Biochemist: Which surface of our target, a putative plasmid conjugal transfer protein from Desulfovibrionaceae, does this minibinder cover?

The target sequence: MPSKKMHVSTYLTAEEYAEVKANADRAYLSLSRFLRLTSMGQPVKSLEYEKERMELRALKGTIGQIGGLLKQAIVQDAAPREQINHLLRKLDSCRLDIQTLIRKIGA

The starting binder: MSNVEKIRKLVEEAIDKLKVMIKELKMIIKELKESGDDDAKEIAEKLEEEKAELEKILVTLKKLFRRLLEEEKEEEEESS

Backbone model:
Amino acid sequence: MPSKKMHVSTYLTAEEYAEVKANADRAYLSLSRFLRLTSMGQPVKSLEYEKERMELRALKGTIGQIGGLLKQAIVQDAAPREQINHLLRKLDSCRLDIQTLIRKIGA
Amino acid sequence: MSNVEKIRKLVEEAIDKLKVMIKELKMIIKELKESGDDDAKEIAEKLEEEKAELEKILVTLKKLFRRLLEEEKEEEEESS
């Protein structure tokens, strides 16, 4: 099946190309993806932090995995329940802070 | 307070919380290993892997903190 995405092309001067390429590289994006996002109104400044947002999303996932493992430990009565519950509350607080950072960084 | 400053403070708070969480997680992993239960040891091994991921991310957050601090200094110099 052919792609549903439509092809568009244009010509850039050497200076325009260098500037666009530099901006895309700083955002860790391909030239094509950078152009698509910015033409859709995504501010260039907000793209600067995509690597950091990716790392913050990974952190949120890791916190979730740890939470699940700690709940397993409670069910199996394998470690001090109160100490684990204390850490679970801290994990939840940290996860919320990370979620706020993902929304706000680069905005 | 500037938007960059607000975000820097949020990153700093996250770093501080993560350091405490890593310390507490290390103690729980030790308790699980010392329990003598095979299921507990399996959980401890998985938690050790996740703790290593947290430590790598902590390094990234510290780099982000320094970058935001530099941006704050640049904003102050440009406004003077």

Structural biologist: Two helical stretches and the loop between them. The binder's first helix lies mainly along target residues 83 to 105, and its second along 49 to 73. All structures and binding effects here are computed, with no experimental measurement behind them.

Biochemist: What is your best estimate for R67M in the binder's second helix: does it strengthen, weaken or preserve binding?

Structural biologist: Weakens it, by this estimate. R67 lies against the target's Y49 and forms a salt bridge with E52. Methionine only grazes R26 and E52, so the lost charge pair and packing probably explain the drop.

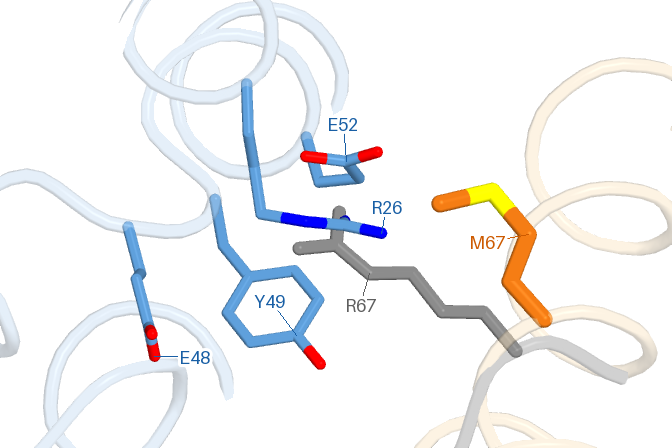
R67M near target R26, E48, Y49 and E52, with the old side chain gray, the new one orange and target residues blue. In every panel, a dashed line is a polar contact in that particular model; only those that persist from model to model count as bonds in the text.

Biochemist: Would K17P, L25F and K46R together be a predicted gain or loss?

Structural biologist: A large predicted loss. In the parent, K17 bonds to target S93 and D97, L25 meets I66 and L87, and K46 meets L69. The mutant cannot be placed reliably, so its contacts are unknown. Proline may disrupt the first helix, but no mutation is isolated.

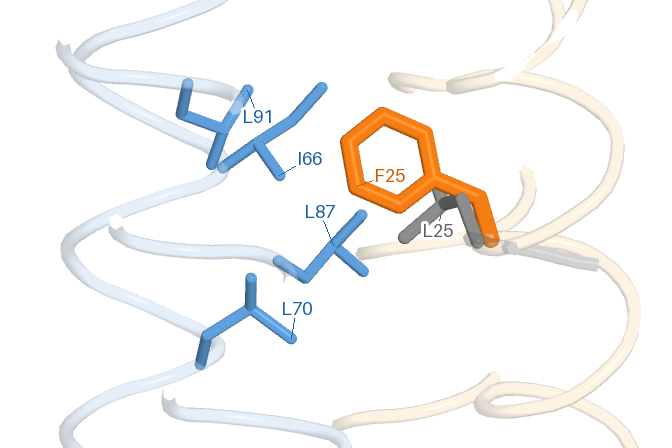
L25F with target I66, L70, L87 and L91.

Biochemist: Should I expect E71I to leave binding intact, or change it?

Structural biologist: Expect a change for the worse. E71, late in the second helix, hydrogen-bonds to target Y49. Isoleucine has no polar group to offer and hardly reaches the ring, which is the likely cost.

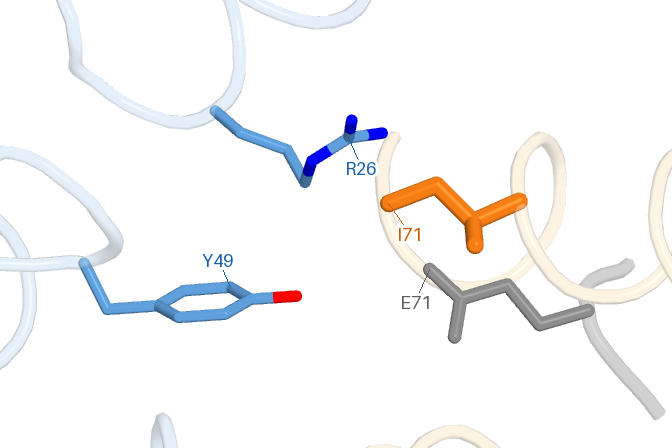
E71I with target R26 and Y49.

Biochemist: How would you estimate the effect of K17I, I43G and I57M?

Structural biologist: Binding weakens greatly, by this estimate. I17 touches target C94 but gives up the S93 hydrogen bond and D97 salt bridge. G43 loses the packing against L69, Q72 and A73, while M57 keeps L59 and adds A58. Either loss could matter, and glycine also tends to destabilize helices.

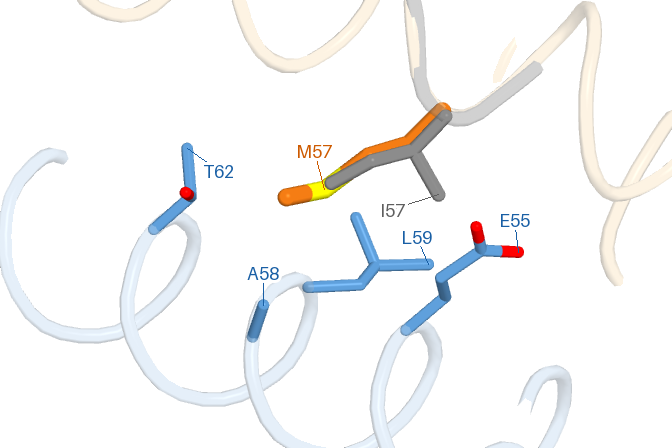
I57M with target E55, A58, L59 and T62.

Biochemist: Would E53T be a gain or a loss in the model?

Structural biologist: A modelled gain. E53, midway along the second helix, only brushes target T62, whereas threonine packs against it. The binder's L18 also picks up L59. A compact side chain seems to fit better here, and this mutant becomes the parent.

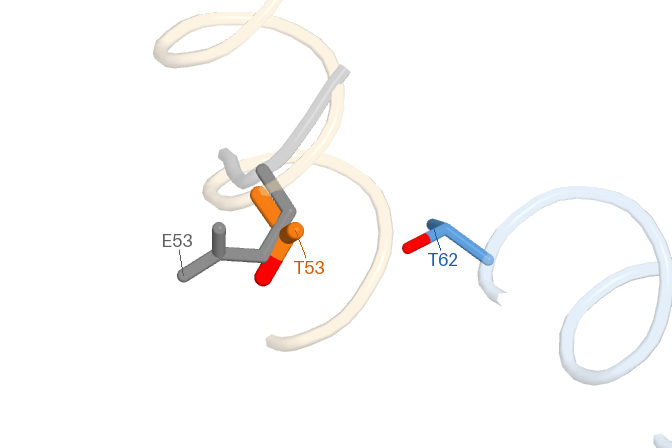
E53T with target T62.

Biochemist: Should I expect binding to stay intact with A14T, L25F and L54S?

Structural biologist: No, it is predicted to be much worse. T14 reaches target L101, and F25 adds L91 to its contacts with I66 and L87. But S54 largely loses leucine's hold on T62 and I66, and the binder's I28 loses L87. Crowding at 25 and a gap at 54 are both plausible causes.

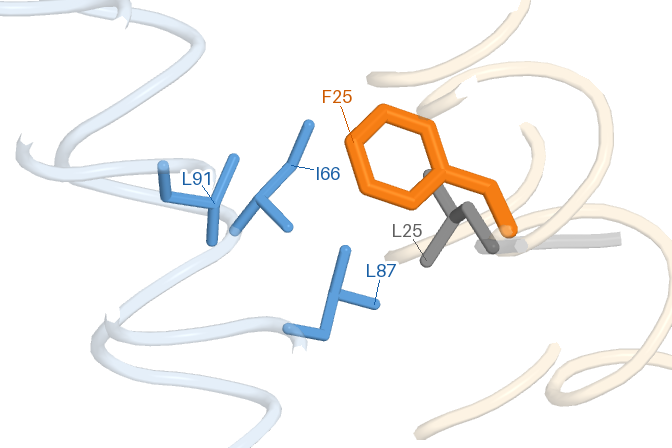
L25F with target I66, L87 and L91.

Biochemist: Do K17H, L25Y and L47F strengthen, weaken or preserve binding, by your estimate?

Structural biologist: They weaken it sharply, by this estimate. The parent's K17 pairs with target D97, while L25 and L47 flank I66. No trustworthy arrangement emerges for the mutant. Two aromatic rings might overfill that patch, and histidine is a poor substitute for lysine's charge, but these effects can't be separated.

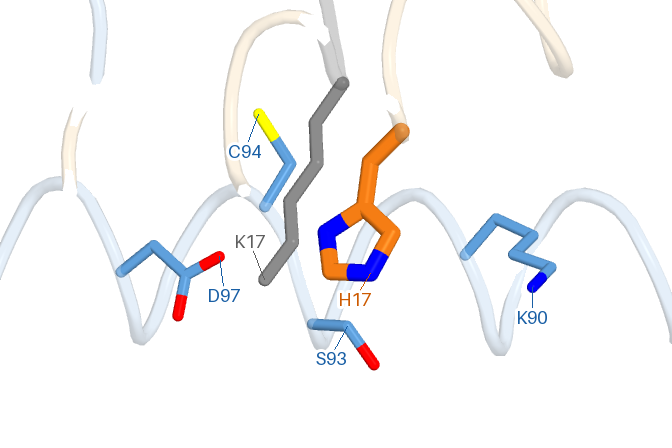
K17H with target K90, S93, C94 and D97.

Biochemist: Is A40S a computed gain or loss?

Structural biologist: Neither, as computed. Alanine and serine alike just skim A78 in the target's loop, so the hydroxyl finds little to do. The parent keeps alanine.

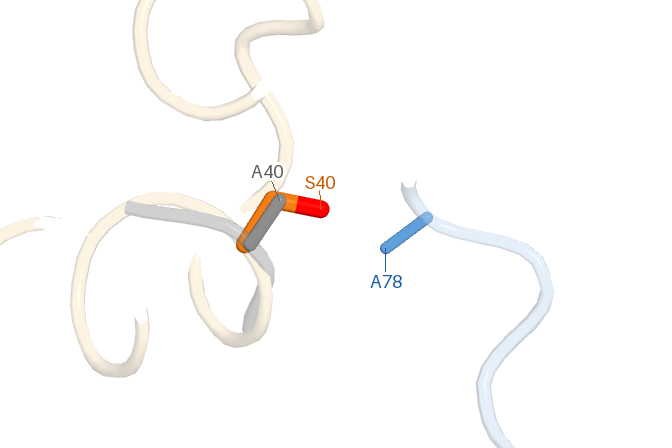
A40S with target A78.

Biochemist: Should I expect K6Q with I43T to change binding?

Structural biologist: Yes, the prediction is for the better. K6 has no lasting contact, and Q6 grazes target K104. I43 rests on L69, Q72 and A73; threonine keeps L69 and hydrogen-bonds to Q76, which may suit this partly polar site. The binder's E24 also bonds to H86. The credit belongs to the pair, and both enter the parent.

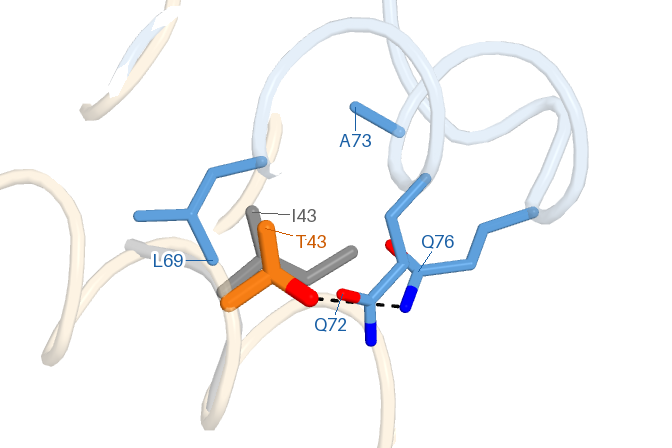
I43T with target L69, Q72, A73 and Q76.

Biochemist: What is your estimate for K46D?

Structural biologist: Binding is preserved, by this estimate. Both side chains lean on target L69, and the binder's T43 gains a hydrogen bond to Q72. Charge seems to matter little at 46, and the parent keeps lysine.

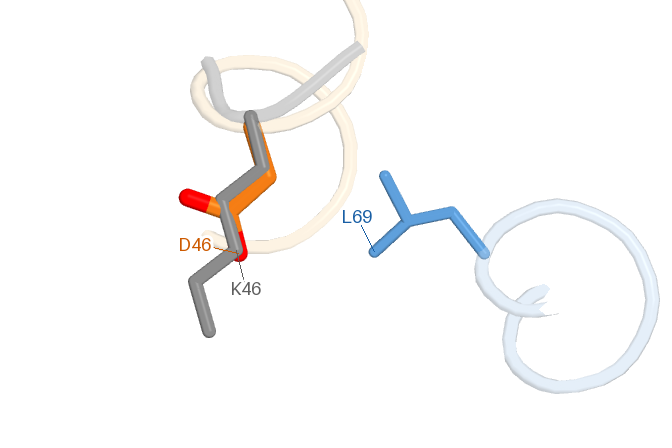
K46D with target L69.

Biochemist: Would E24K, E31L and E71A add up to a predicted gain or loss?

Structural biologist: A heavy predicted loss. K24 loses the hydrogen bond to target H86 and puts a positive charge beside K90. L31 keeps P80 but loses A79, and A71 drops the bond to Y49. That loss echoes E71I, though all three mutations may contribute.

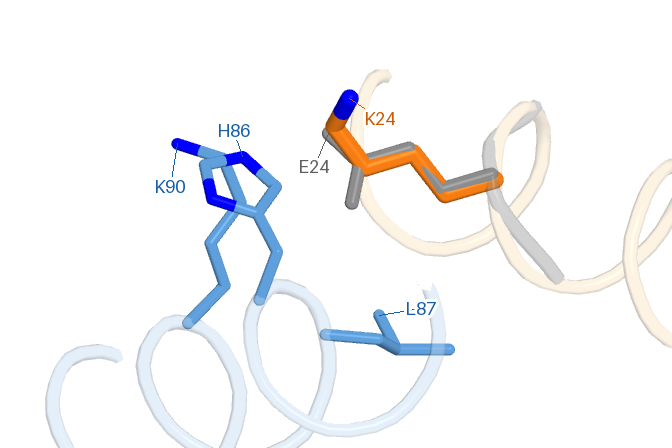
E24K with target H86, L87 and K90.

Biochemist: Should I expect L10T to leave binding intact?

Structural biologist: Yes, about intact in the model. L10, early in the first helix, touches target L101 and K104. Threonine keeps L101 and trades K104 for D97, apparently an even exchange. The parent stays as it is.

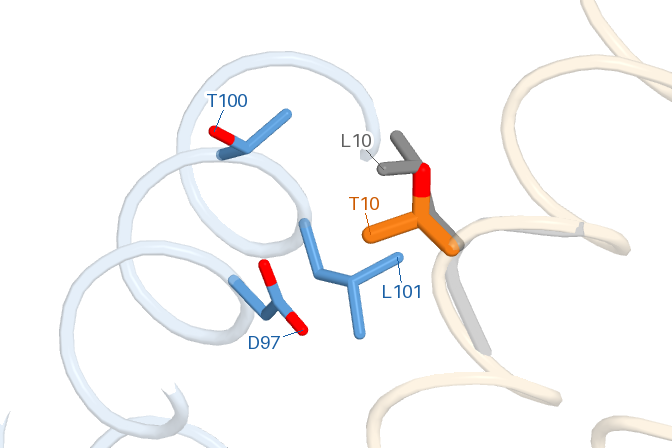
L10T, with the old binder overlaid on the new pose, beside target D97, T100 and L101.

Biochemist: Could you estimate what I7A, A14V and M21I do to binding?

Structural biologist: They strengthen it, by this estimate. A7 gives up isoleucine's contacts with target K104 and I105. V14 packs against D97 and I98, where alanine scarcely reached I98, and I21 retains methionine's partners L87, K90, L91 and C94. The binder's Q6 now hydrogen-bonds to K104. The first helix may sit more snugly, though no one mutation can take the credit. All three join the parent.

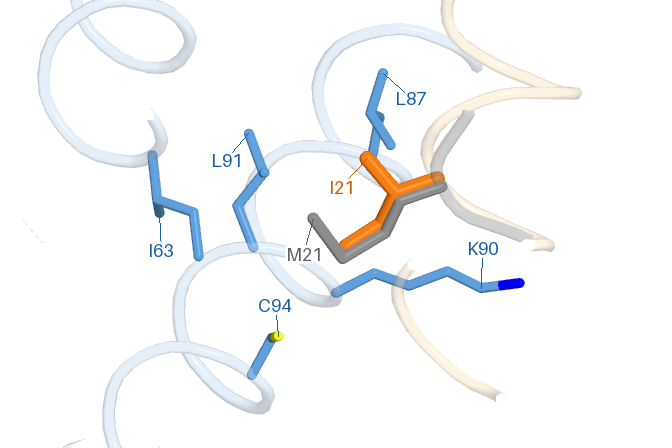
M21I with target I63, L87, K90, L91 and C94.

Biochemist: Would L18Y be a gain or a loss, as modelled?

Structural biologist: A modelled loss. L18 spans the two target helices, touching L59 and C94. Tyrosine keeps only L59, while the binder's V14 loses I98 and K17 loses C94. The ring may be too bulky for the first helix to settle closely.

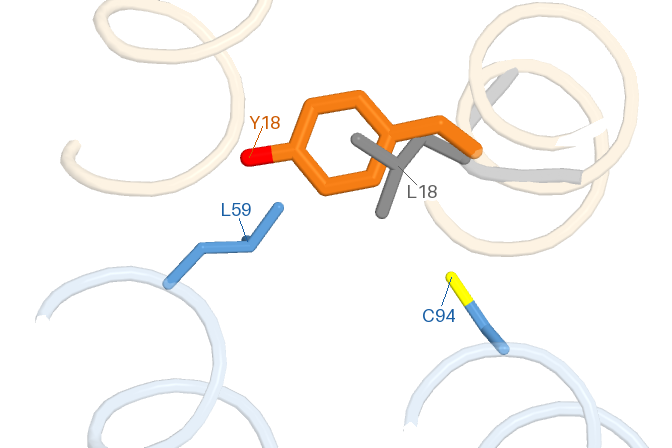
L18Y with target L59 and C94.

Biochemist: Should I expect a change from I21E and L47Y?

Structural biologist: Yes, a large predicted change for the worse. E21 loses target C94 and brings a charge against L87 and L91. Y47 leaves I66 and L69 for A73, A79 and I84, and hydrogen-bonds to the backbone of L70, a residue leucine already touched. Burying a charge and displacing the packing could each outweigh that bond.

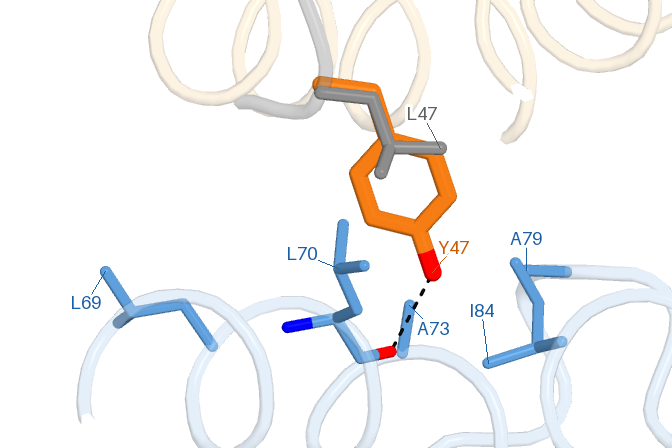
L47Y, with the old binder overlaid on the new pose, beside target L69, L70, A73, A79 and I84.

Biochemist: Would you estimate that L10I, L18I and T60V strengthen, weaken or preserve binding?

Structural biologist: They preserve it, by this estimate. I10 keeps target D97, T100 and L101 but loses K104. I18 loses L59 but, unlike tyrosine, holds C94. V60 packs against E55, which threonine only grazed. These modest changes may balance out, and none is carried forward.

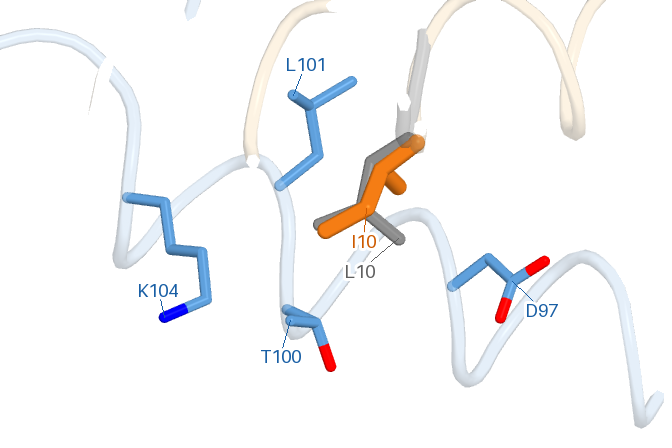
L10I with target D97, T100, L101 and K104.

Biochemist: Is E31W a predicted gain or loss?

Structural biologist: Neither, in the prediction. E31, late in the first helix, rests on A79 and P80 in the target's loop. Tryptophan keeps both and adds Q83, so there is room, but the contacts don't explain why nothing is gained. Glutamate stays.

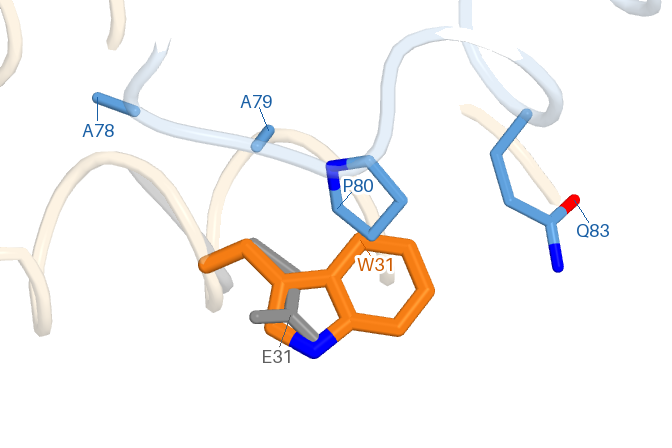
E31W with target A78, A79, P80 and Q83.

Biochemist: Should I expect M27H to leave binding intact, or change it?

Structural biologist: Expect it to stay intact. Methionine only brushes target Q83, and histidine makes no consistent contact, so there was probably little to lose. The parent is unchanged.

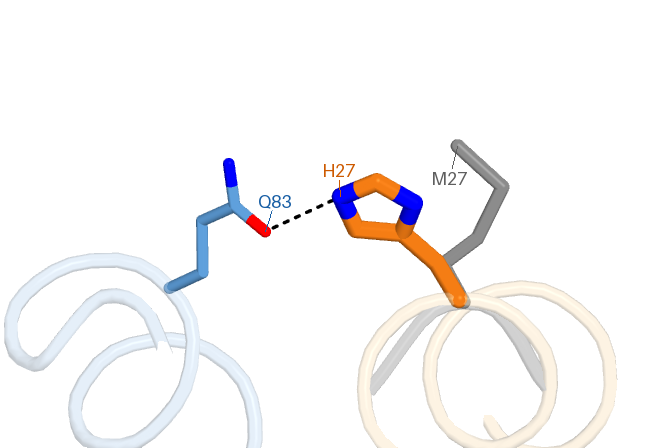
M27H with target Q83.

Biochemist: Which design comes out best overall?

Structural biologist: The parent carrying K6Q, I7A, A14V, M21I, I43T and E53T. It is predicted to bind far better than the start, with a confidently modelled interface.

Its sequence: MSNVEQARKLVEEVIDKLKVIIKELKMIIKELKESGDDDAKETAEKLEEEKATLEKILVTLKKLFRRLLEEEKEEEEESS

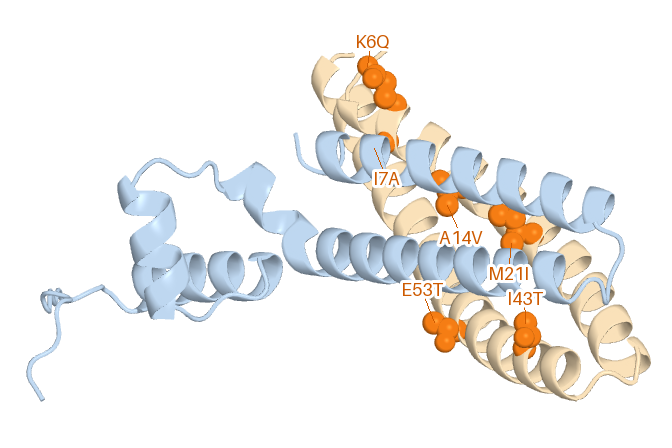
The whole final complex, with the target pale blue, the binder pale orange and side chains that differ from the start shown as orange spheres.

Biochemist: So what does this target want from a binder?

Structural biologist: The predictions favor an aliphatic core. Binder V14, L18, I21, L25 and I28 run along target I98, C94, L91 and L87, while L47, L54 and I57 cover L69, I66, T62 and L59. Threonine suits position 53, against T62, and is a good candidate at 43, beside Q76.

They also favor polar partners around that core: R67 for target E52 and Y49, and E71 for Y49, each costly to replace on its own. K17, paired with D97, and E24, beside H86 and K90, look worth keeping, though they changed only alongside other mutations. Positions 10, 27, 31, 40 and 46 tolerate the substitutions tried.

Avoid tyrosine at 18 and nonpolar replacements at 67 or 71. On the less direct evidence of combined mutations, the predictions also argue against aromatic rings at 25 or 47, a charge at 21, serine at 54, and proline or glycine within the contacting helices.